User: The target is elongation factor Ts from Planctomycetota: MAITAQQVNDLRQRTGAGLMECKGALAESGGDLEKAVDILRKKGRAKADKLADREAKAGRVGAYVHFNGKVAAMVELTSETDFVANTDDFQNLLRDIALHISFAKPTVVKREQLSPELIEREKAIFEDQVKGKPAEMAEKILQGKLEKGLFMQHVLLDQEFCNQEKFKGTISEMLKAVVGKIRENITVRRFAWFEIGTGAAASL

The starting nanobody, numbered sequentially along its chain, is: QVQLVESGGGLVQAGGSLRLSCAASGFTISSYNMAWYRQAPGKEREWVAAIIVGIGEIKYADSVKGRFTISRDNAKNTVYLQMNSLKPEDTAVYYCYVNVNGQYWGQGTQVTVSA

Co-folded model of the target and the binder:
């Protein structure tokens, strides 16, 4: 019935959130740990959105080379201060993003970086694929194709993290969770990846 | 009216200790990341120690790890830097830092470590 100290401590250890935030999330969820985690993630995203305009000139570069040597990625992750870049949370996030890029092979960081010509061309293909369907059904199908066929394939921040067991959600959500925790703006400024024999991309 | 006032600097021989204090007003120190920076003559300002909000994670620059300890007293709204085993290379002006909708710095306190 009542929220126990053990429940609060478990949530705190799992999320790194403050004591009062954890108590509030457990009260809101009725003691459901997984629901409380989701509540804290939503609140962390709101905090991150408030910080998003802050200039972040510090940071760290990270890299991942897959164990077979055939794909590698490099990422520039920014912070507002050098001491935040030195935290475990920041460095773990950097490692996870570099690993993710090596597997998911995005071409841009955010949707605004997609060329309008690519968007128009892909949109026309999807619209042709729904030709002859009722307008309401066609629009719903088109939106799904844009999300899965364009944004999730090209846009890092829209991609779901490659290890959903470690973090369930998109790269944007994962980044915002850390920003909400450490209270500094963090961005992916740019990245590059190479794959033997097939391709490469860089977001600059 | 965010204000940070450092004190406790001075002249000390190598191997000695000093404790710096940063009295804060206009905000609650437990709600924001707090840090100590230092600036030696002719060099850029560098961070030395920080307390990260949330679970209170503490980080130190490699050059001071094991010698310096950052702490805070929320009741006094004051952040401390205990500096032990001081070296001449620690000579600098030490600044307290906070970001409360903008970066704020104290006036600094001079620490001079003689050989």

Model: All structures and binding changes here are predictions, not measurements.

User: The first candidate swaps N to S at position 33 in CDR1, where N33 touches target F83 and hydrogen-bonds to the backbone of target I182. Before I order it, does it hurt binding?

Model: Yes, predicted binding suffers, and no reliable complex emerges. Serine may be too short to reach that backbone. The starting nanobody remains the baseline, the design each candidate is built on and compared with.

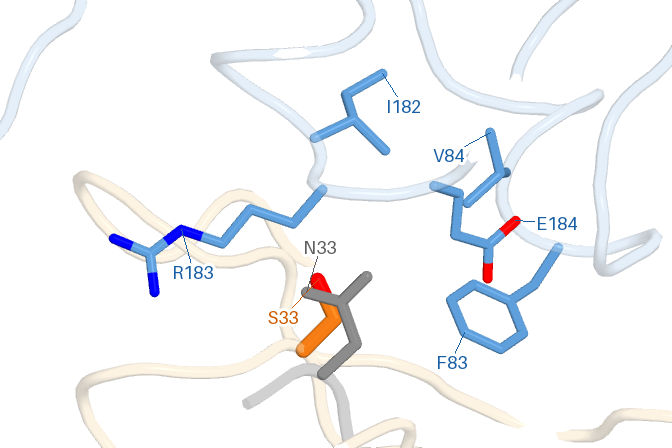
N to S at position 33 near target F83, I182 and E184, with the old side chain gray, the new one orange and target residues blue. Throughout, dashed lines are the polar contacts of just the one model drawn; the text goes by what most predictions agree on, which may be fewer bonds.

User: N to L at position 99 in CDR3, where N99 hydrogen-bonds to target E80: good idea or bad idea?

Model: Neither, really. Predicted binding holds steady. Leucine rests against target E80 and E184, so packing may compensate for the lost bond. The baseline keeps N99.

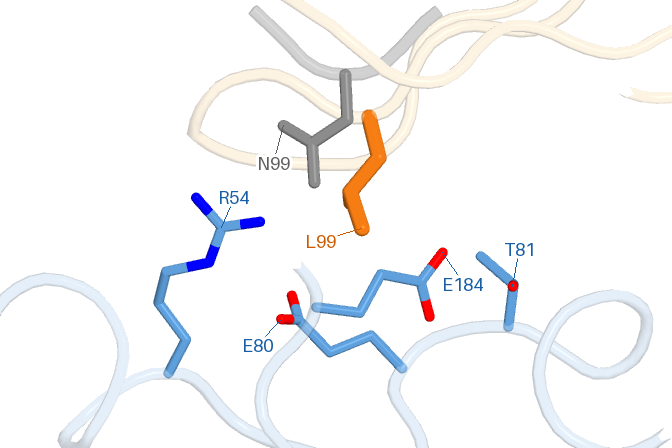
N to L at position 99, near target R54, E80 and E184.

User: Evaluate I to F at position 55 in CDR2 together with N to Y at position 99. I55 touches target R12 and G16, while N99 bonds to target E80.

Model: The pair is predicted to underperform the baseline badly and is dropped. Its placement is uncertain. Either ring could crowd the interface, but I can't separate their effects.

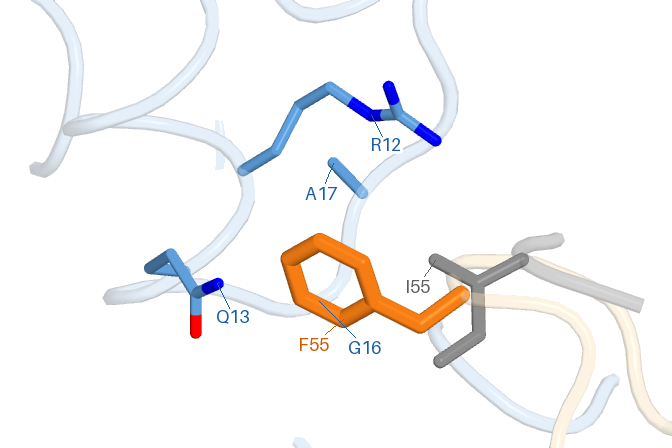
I to F at position 55, near target R12 and G16.

User: Compare N to G at position 101 with the baseline, whose N101 in CDR3 just grazes target R54. Which binds more tightly?

Model: Neither; they look equivalent in the predictions. Glycine also only brushes target R54, suggesting this side chain contributes little. N101 stays.

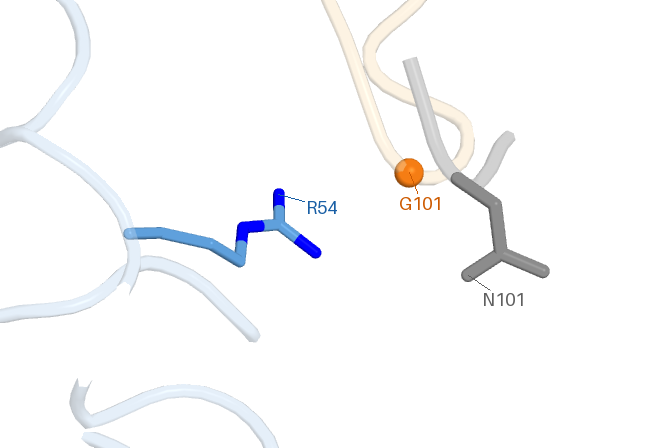
N to G at position 101, beside target R54.

User: What's the binding outcome of S to N at position 31? S31, in CDR1, makes only faint contact with target R183.

Model: No meaningful shift is predicted. The backbone of N31 hydrogen-bonds to target R183, apparently to little benefit, and the swap isn't kept.

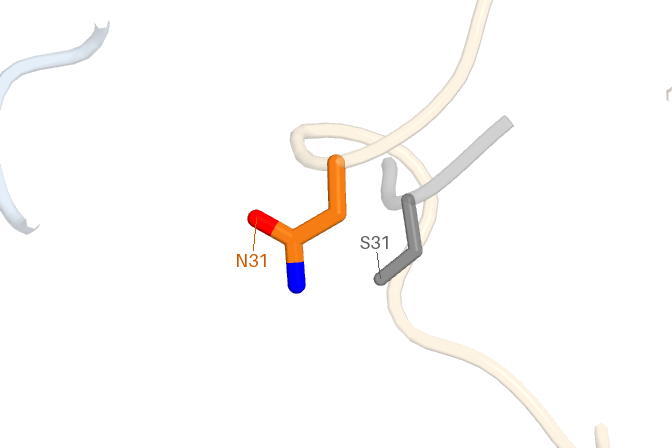
S to N at position 31, with no target residue close enough to draw.

User: How would you describe the impact of E to Y at position 57? E57, in CDR2, sits near the likewise negative target D88 and D89.

Model: Strongly negative, by the prediction, with no dependable binding mode. Removing charge repulsion might be expected to help, so the contacts don't explain this. E57 stays.

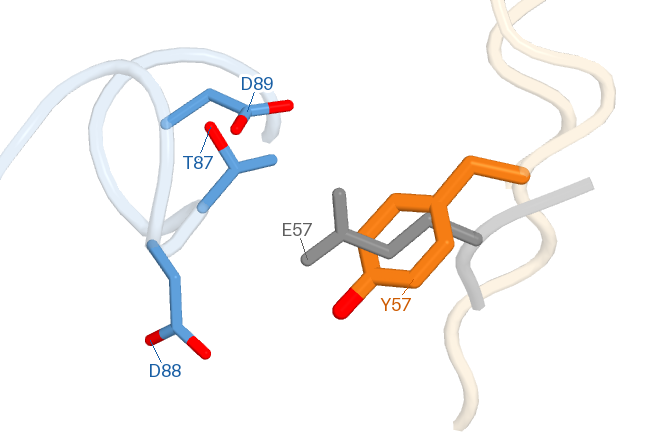
E to Y at position 57, near target T87, D88 and D89.

User: Before I order A to V at position 50, does it hurt binding? A50, in CDR2, lies against target F83.

Model: Yes, predicted binding suffers greatly, and the nanobody finds no convincing fit. Valine's extra methyl groups probably take space the target's ring needs. A50 stays.

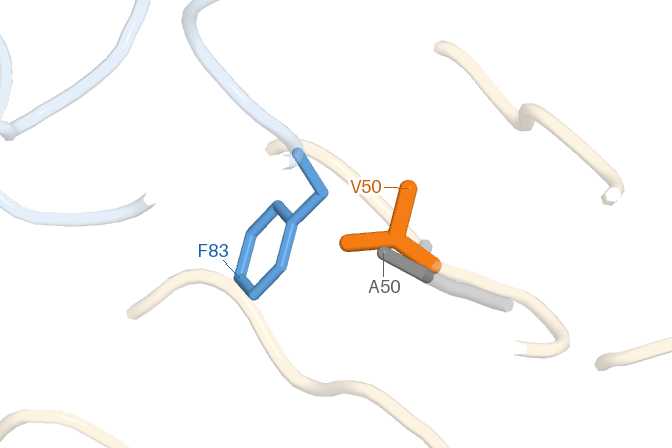
A to V at position 50, beside target F83.

User: S to E at position 31, replacing the serine that grazes target R183: good idea or bad idea?

Model: Good idea; predicted affinity rises, and this becomes the baseline. The backbone of E31 hydrogen-bonds to target R183. Binder G54 gains a backbone-to-backbone bond with target G18, and I55 meets target K181, while N33 loses touch with target F83. Asparagine makes the same R183 bond without benefit, so glutamate's attraction to the positive arginine, or those wider adjustments, may be the difference.

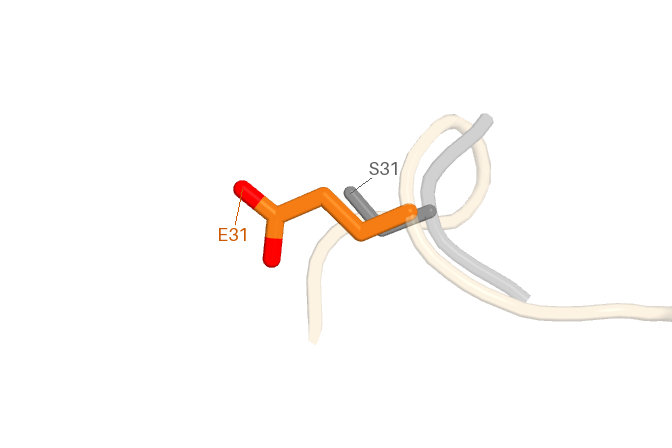
S to E at position 31, with no target residue near enough to show.

User: Evaluate K to Q at position 59 in CDR2 plus N to L at position 99. K59 touches target N86 and T87 and bonds to the N86 backbone; N99 now bonds to target R54 and E80.

Model: The pair is predicted to outperform the baseline and replaces it. Q59 hydrogen-bonds to target N86 and touches T87, while L99 lies against target E80 and E184. Binder N33 regains target F83, framework Y37 bonds to target D82, and the backbone of binder V100 bonds to target R54. The interface may settle more snugly overall. Leucine alone looks neutral in the starting design, but glutamine isn't tested alone, so neither gets sole credit.

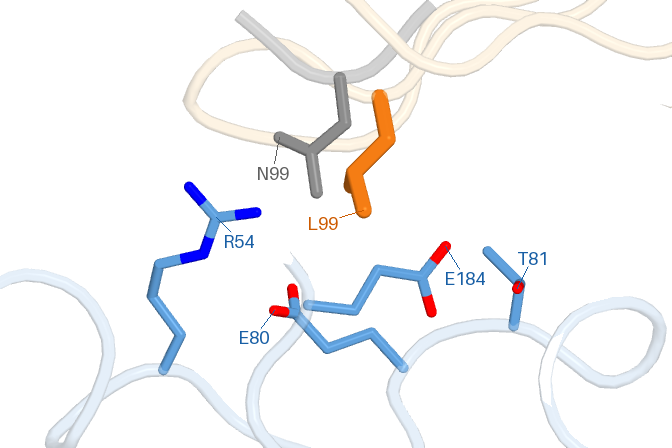
N to L at position 99, among target R54, E80, T81 and E184.

User: Compare I to F at position 55 alone with the baseline, where I55 touches target K181. Which binds more tightly?

Model: The baseline is predicted to, and it stands. F55 touches target R12 instead. Binder I52 and E57 pick up target T87, and V53 meets target I182. However, Y37 loses its bond to target D82, and binder W47 and Q59 lose their packing and bond, respectively, with target N86. The ring may shift the nanobody away from more useful contacts.

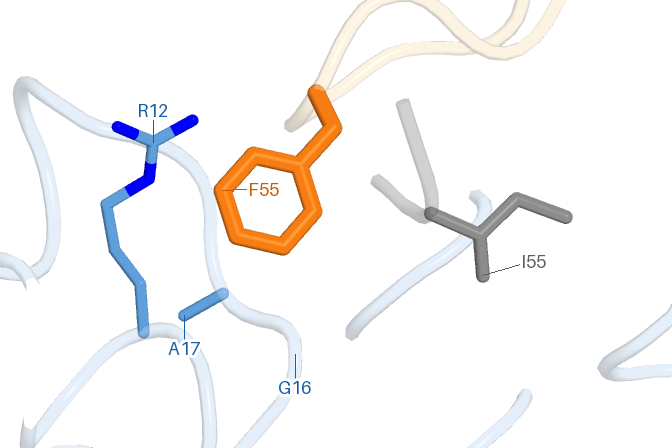
I to F at position 55 near target R12 and G16, with the old binder laid onto the new pose.

User: What's the binding outcome of A to G at position 50, the alanine against target F83?

Model: A large predicted reduction, with no trustworthy placement. Glycine removes the contacting methyl group and may loosen the backbone. Since valine also fares badly, the fit seems to call for alanine's size. A50 stays.

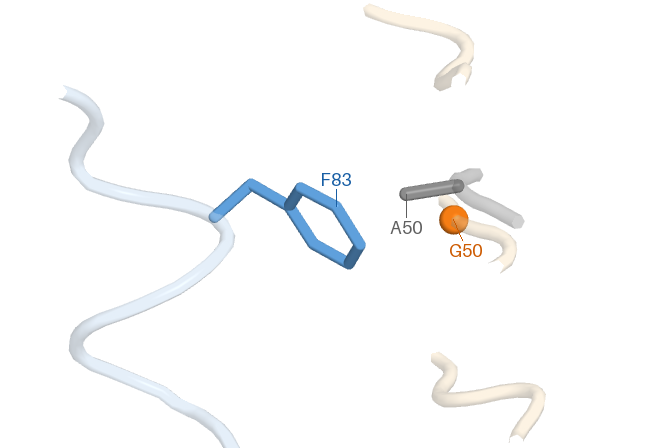
A to G at position 50, beside target F83.

User: How would you describe the impact of E to M at position 31 with A to L at position 50? The backbone of E31 bonds to target R183, and A50 touches target F83.

Model: Very negative, the prediction suggests, and no clear complex forms. Crowding by leucine would fit the valine result, but the loss of glutamate's charge could matter too. Neither swap is kept.

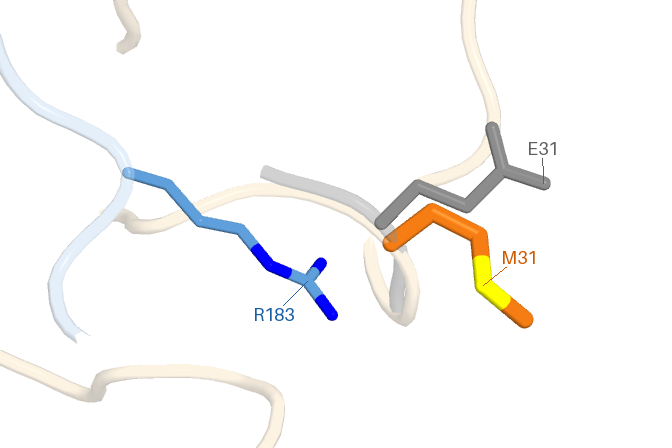
E to M at position 31 near target R183, with the candidate laid onto the baseline's pose.

User: Before I order Y to R at position 97 with L to F at position 99, do they hurt binding? In CDR3, Y97 touches target T81 and F83, and L99 touches target E80 and E184.

Model: Yes, predicted binding suffers severely, leaving the docking unresolved. Arginine may put charge against the target's hydrophobic ring, and phenylalanine may be too bulky. Either could be responsible, and the baseline stands.

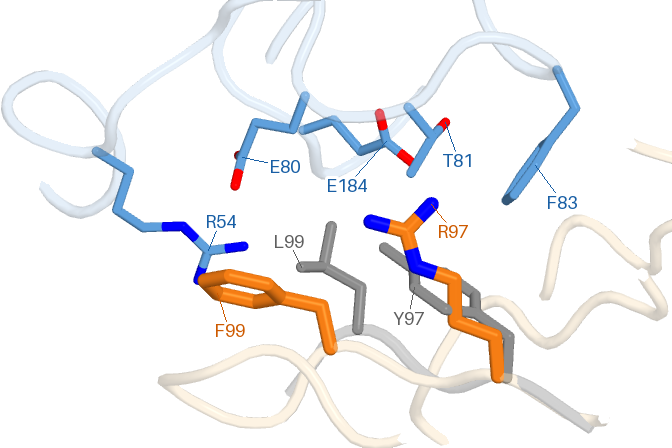
Y to R at position 97 and L to F at position 99 near target E80, T81 and F83, laid onto the baseline's pose.

User: L to V at position 99, where leucine meets target E80 and E184: good idea or bad idea?

Model: Bad idea; predicted binding drops sharply, with no reliable fit. Leucine and asparagine both branch farther from the backbone, so valine may lack reach or strain the loop. L99 stays.

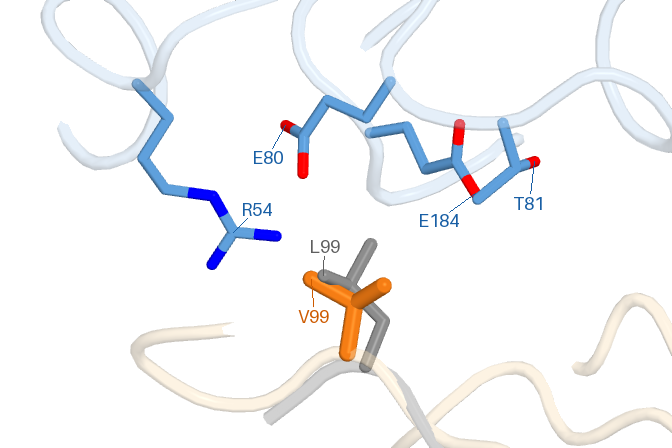
L to V at position 99, near target E80 and E184.

User: Evaluate G to S at position 54 in CDR2 plus L to V at position 99. G54 shares a backbone bond with target G18, and L99 contacts target E80 and E184.

Model: This candidate is expected to fall far below the baseline and is dropped. It can't be placed with confidence. Valine alone already fares that poorly, so serine's effect is unknown.

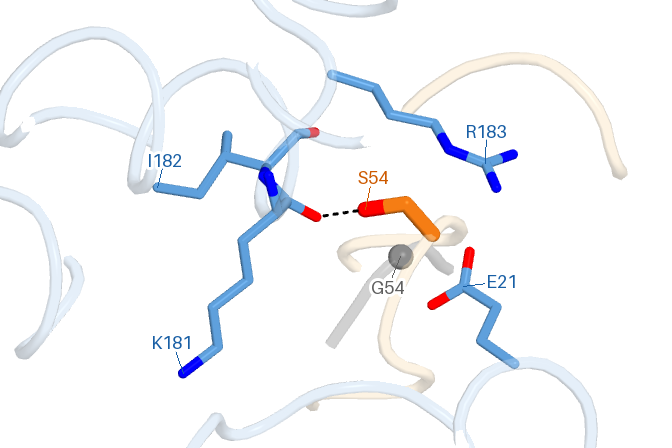
G to S at position 54, near target E21, K181, I182 and R183.

User: Compare I to F at position 52 with the baseline, whose I52 in CDR2 leans on target F83. Which binds more tightly?

Model: The baseline, by a wide predicted margin, so I52 stays. The candidate has no settled orientation, perhaps because a rigid ring doesn't fit beside target F83.

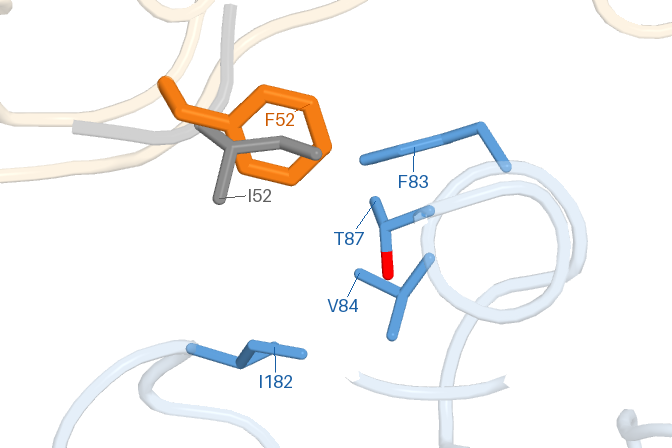
I to F at position 52 near target F83, V84 and I182, laid onto the baseline's pose.

User: What's the outcome of V to E at position 53 with G to A at position 54? V53 touches target R183, and G54 has its backbone bond to target G18.

Model: A reduction in predicted binding, so neither is kept. E53 makes no lasting target contact, despite the prospect of pairing with arginine, and A54 touches target I182 and R183. Lost valine packing or a reshaped loop could each explain it.

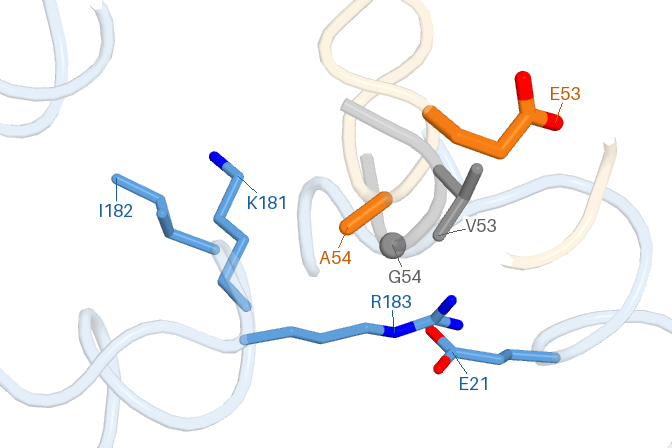
V to E at position 53 and G to A at position 54, near target I182 and R183.

User: How would you describe the impact of Y to F at position 97, where tyrosine rests on target T81 and F83?

Model: Positive, according to the prediction, and the swap is kept. F97 retains both contacts, and binder I52 gains target V84. The ring apparently does the work, and shedding the hydroxyl may suit these hydrophobic surroundings.

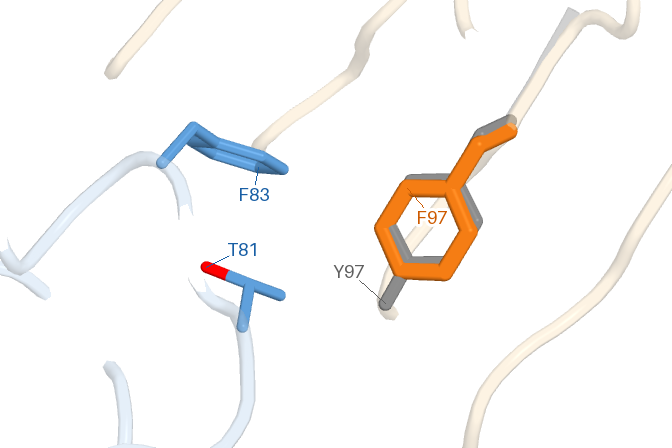
Y to F at position 97, beside target T81 and F83.

User: Which design comes out best overall?

Model: The one with S to E at position 31, K to Q at position 59, Y to F at position 97 and N to L at position 99. Its interface is confidently modelled, and it is predicted to bind far better than the start: QVQLVESGGGLVQAGGSLRLSCAASGFTISEYNMAWYRQAPGKEREWVAAIIVGIGEIQYADSVKGRFTISRDNAKNTVYLQMNSLKPEDTAVYYCFVLVNGQYWGQGTQVTVSA

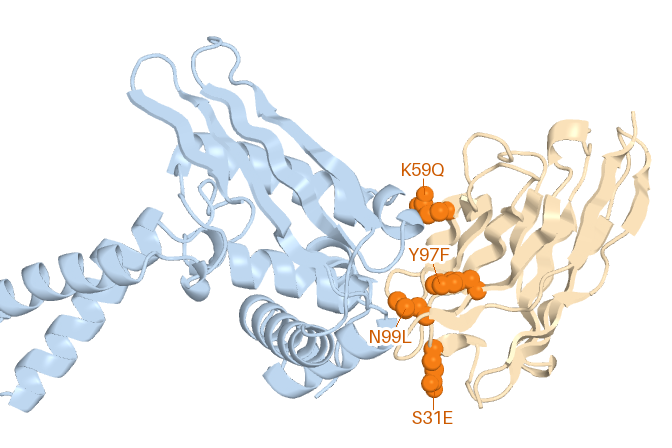
The final complex, with the target pale blue, the binder pale orange and side chains that differ from the start as orange spheres.

User: What does this target want from a binder?

Model: The predictions favor a close-fitting pocket for target F83, lined by binder N33, A35, Y37, W47, A50, I52 and F97. They prefer alanine at 50, isoleucine at 52, phenylalanine at 97, and asparagine at 33, which bonds to target I182 and E184.

Around that pocket, they favor glutamate at 31 near target R183, and the combination of glutamine at 59 bonding to target N86 with leucine at 99 against target E80 and E184. They also support keeping binder V53 and G54 together, and E57 over tyrosine despite its acidic neighbors.

They argue against resizing position 50, shortening 33, placing phenylalanine at 52 or 55, or putting valine at 99.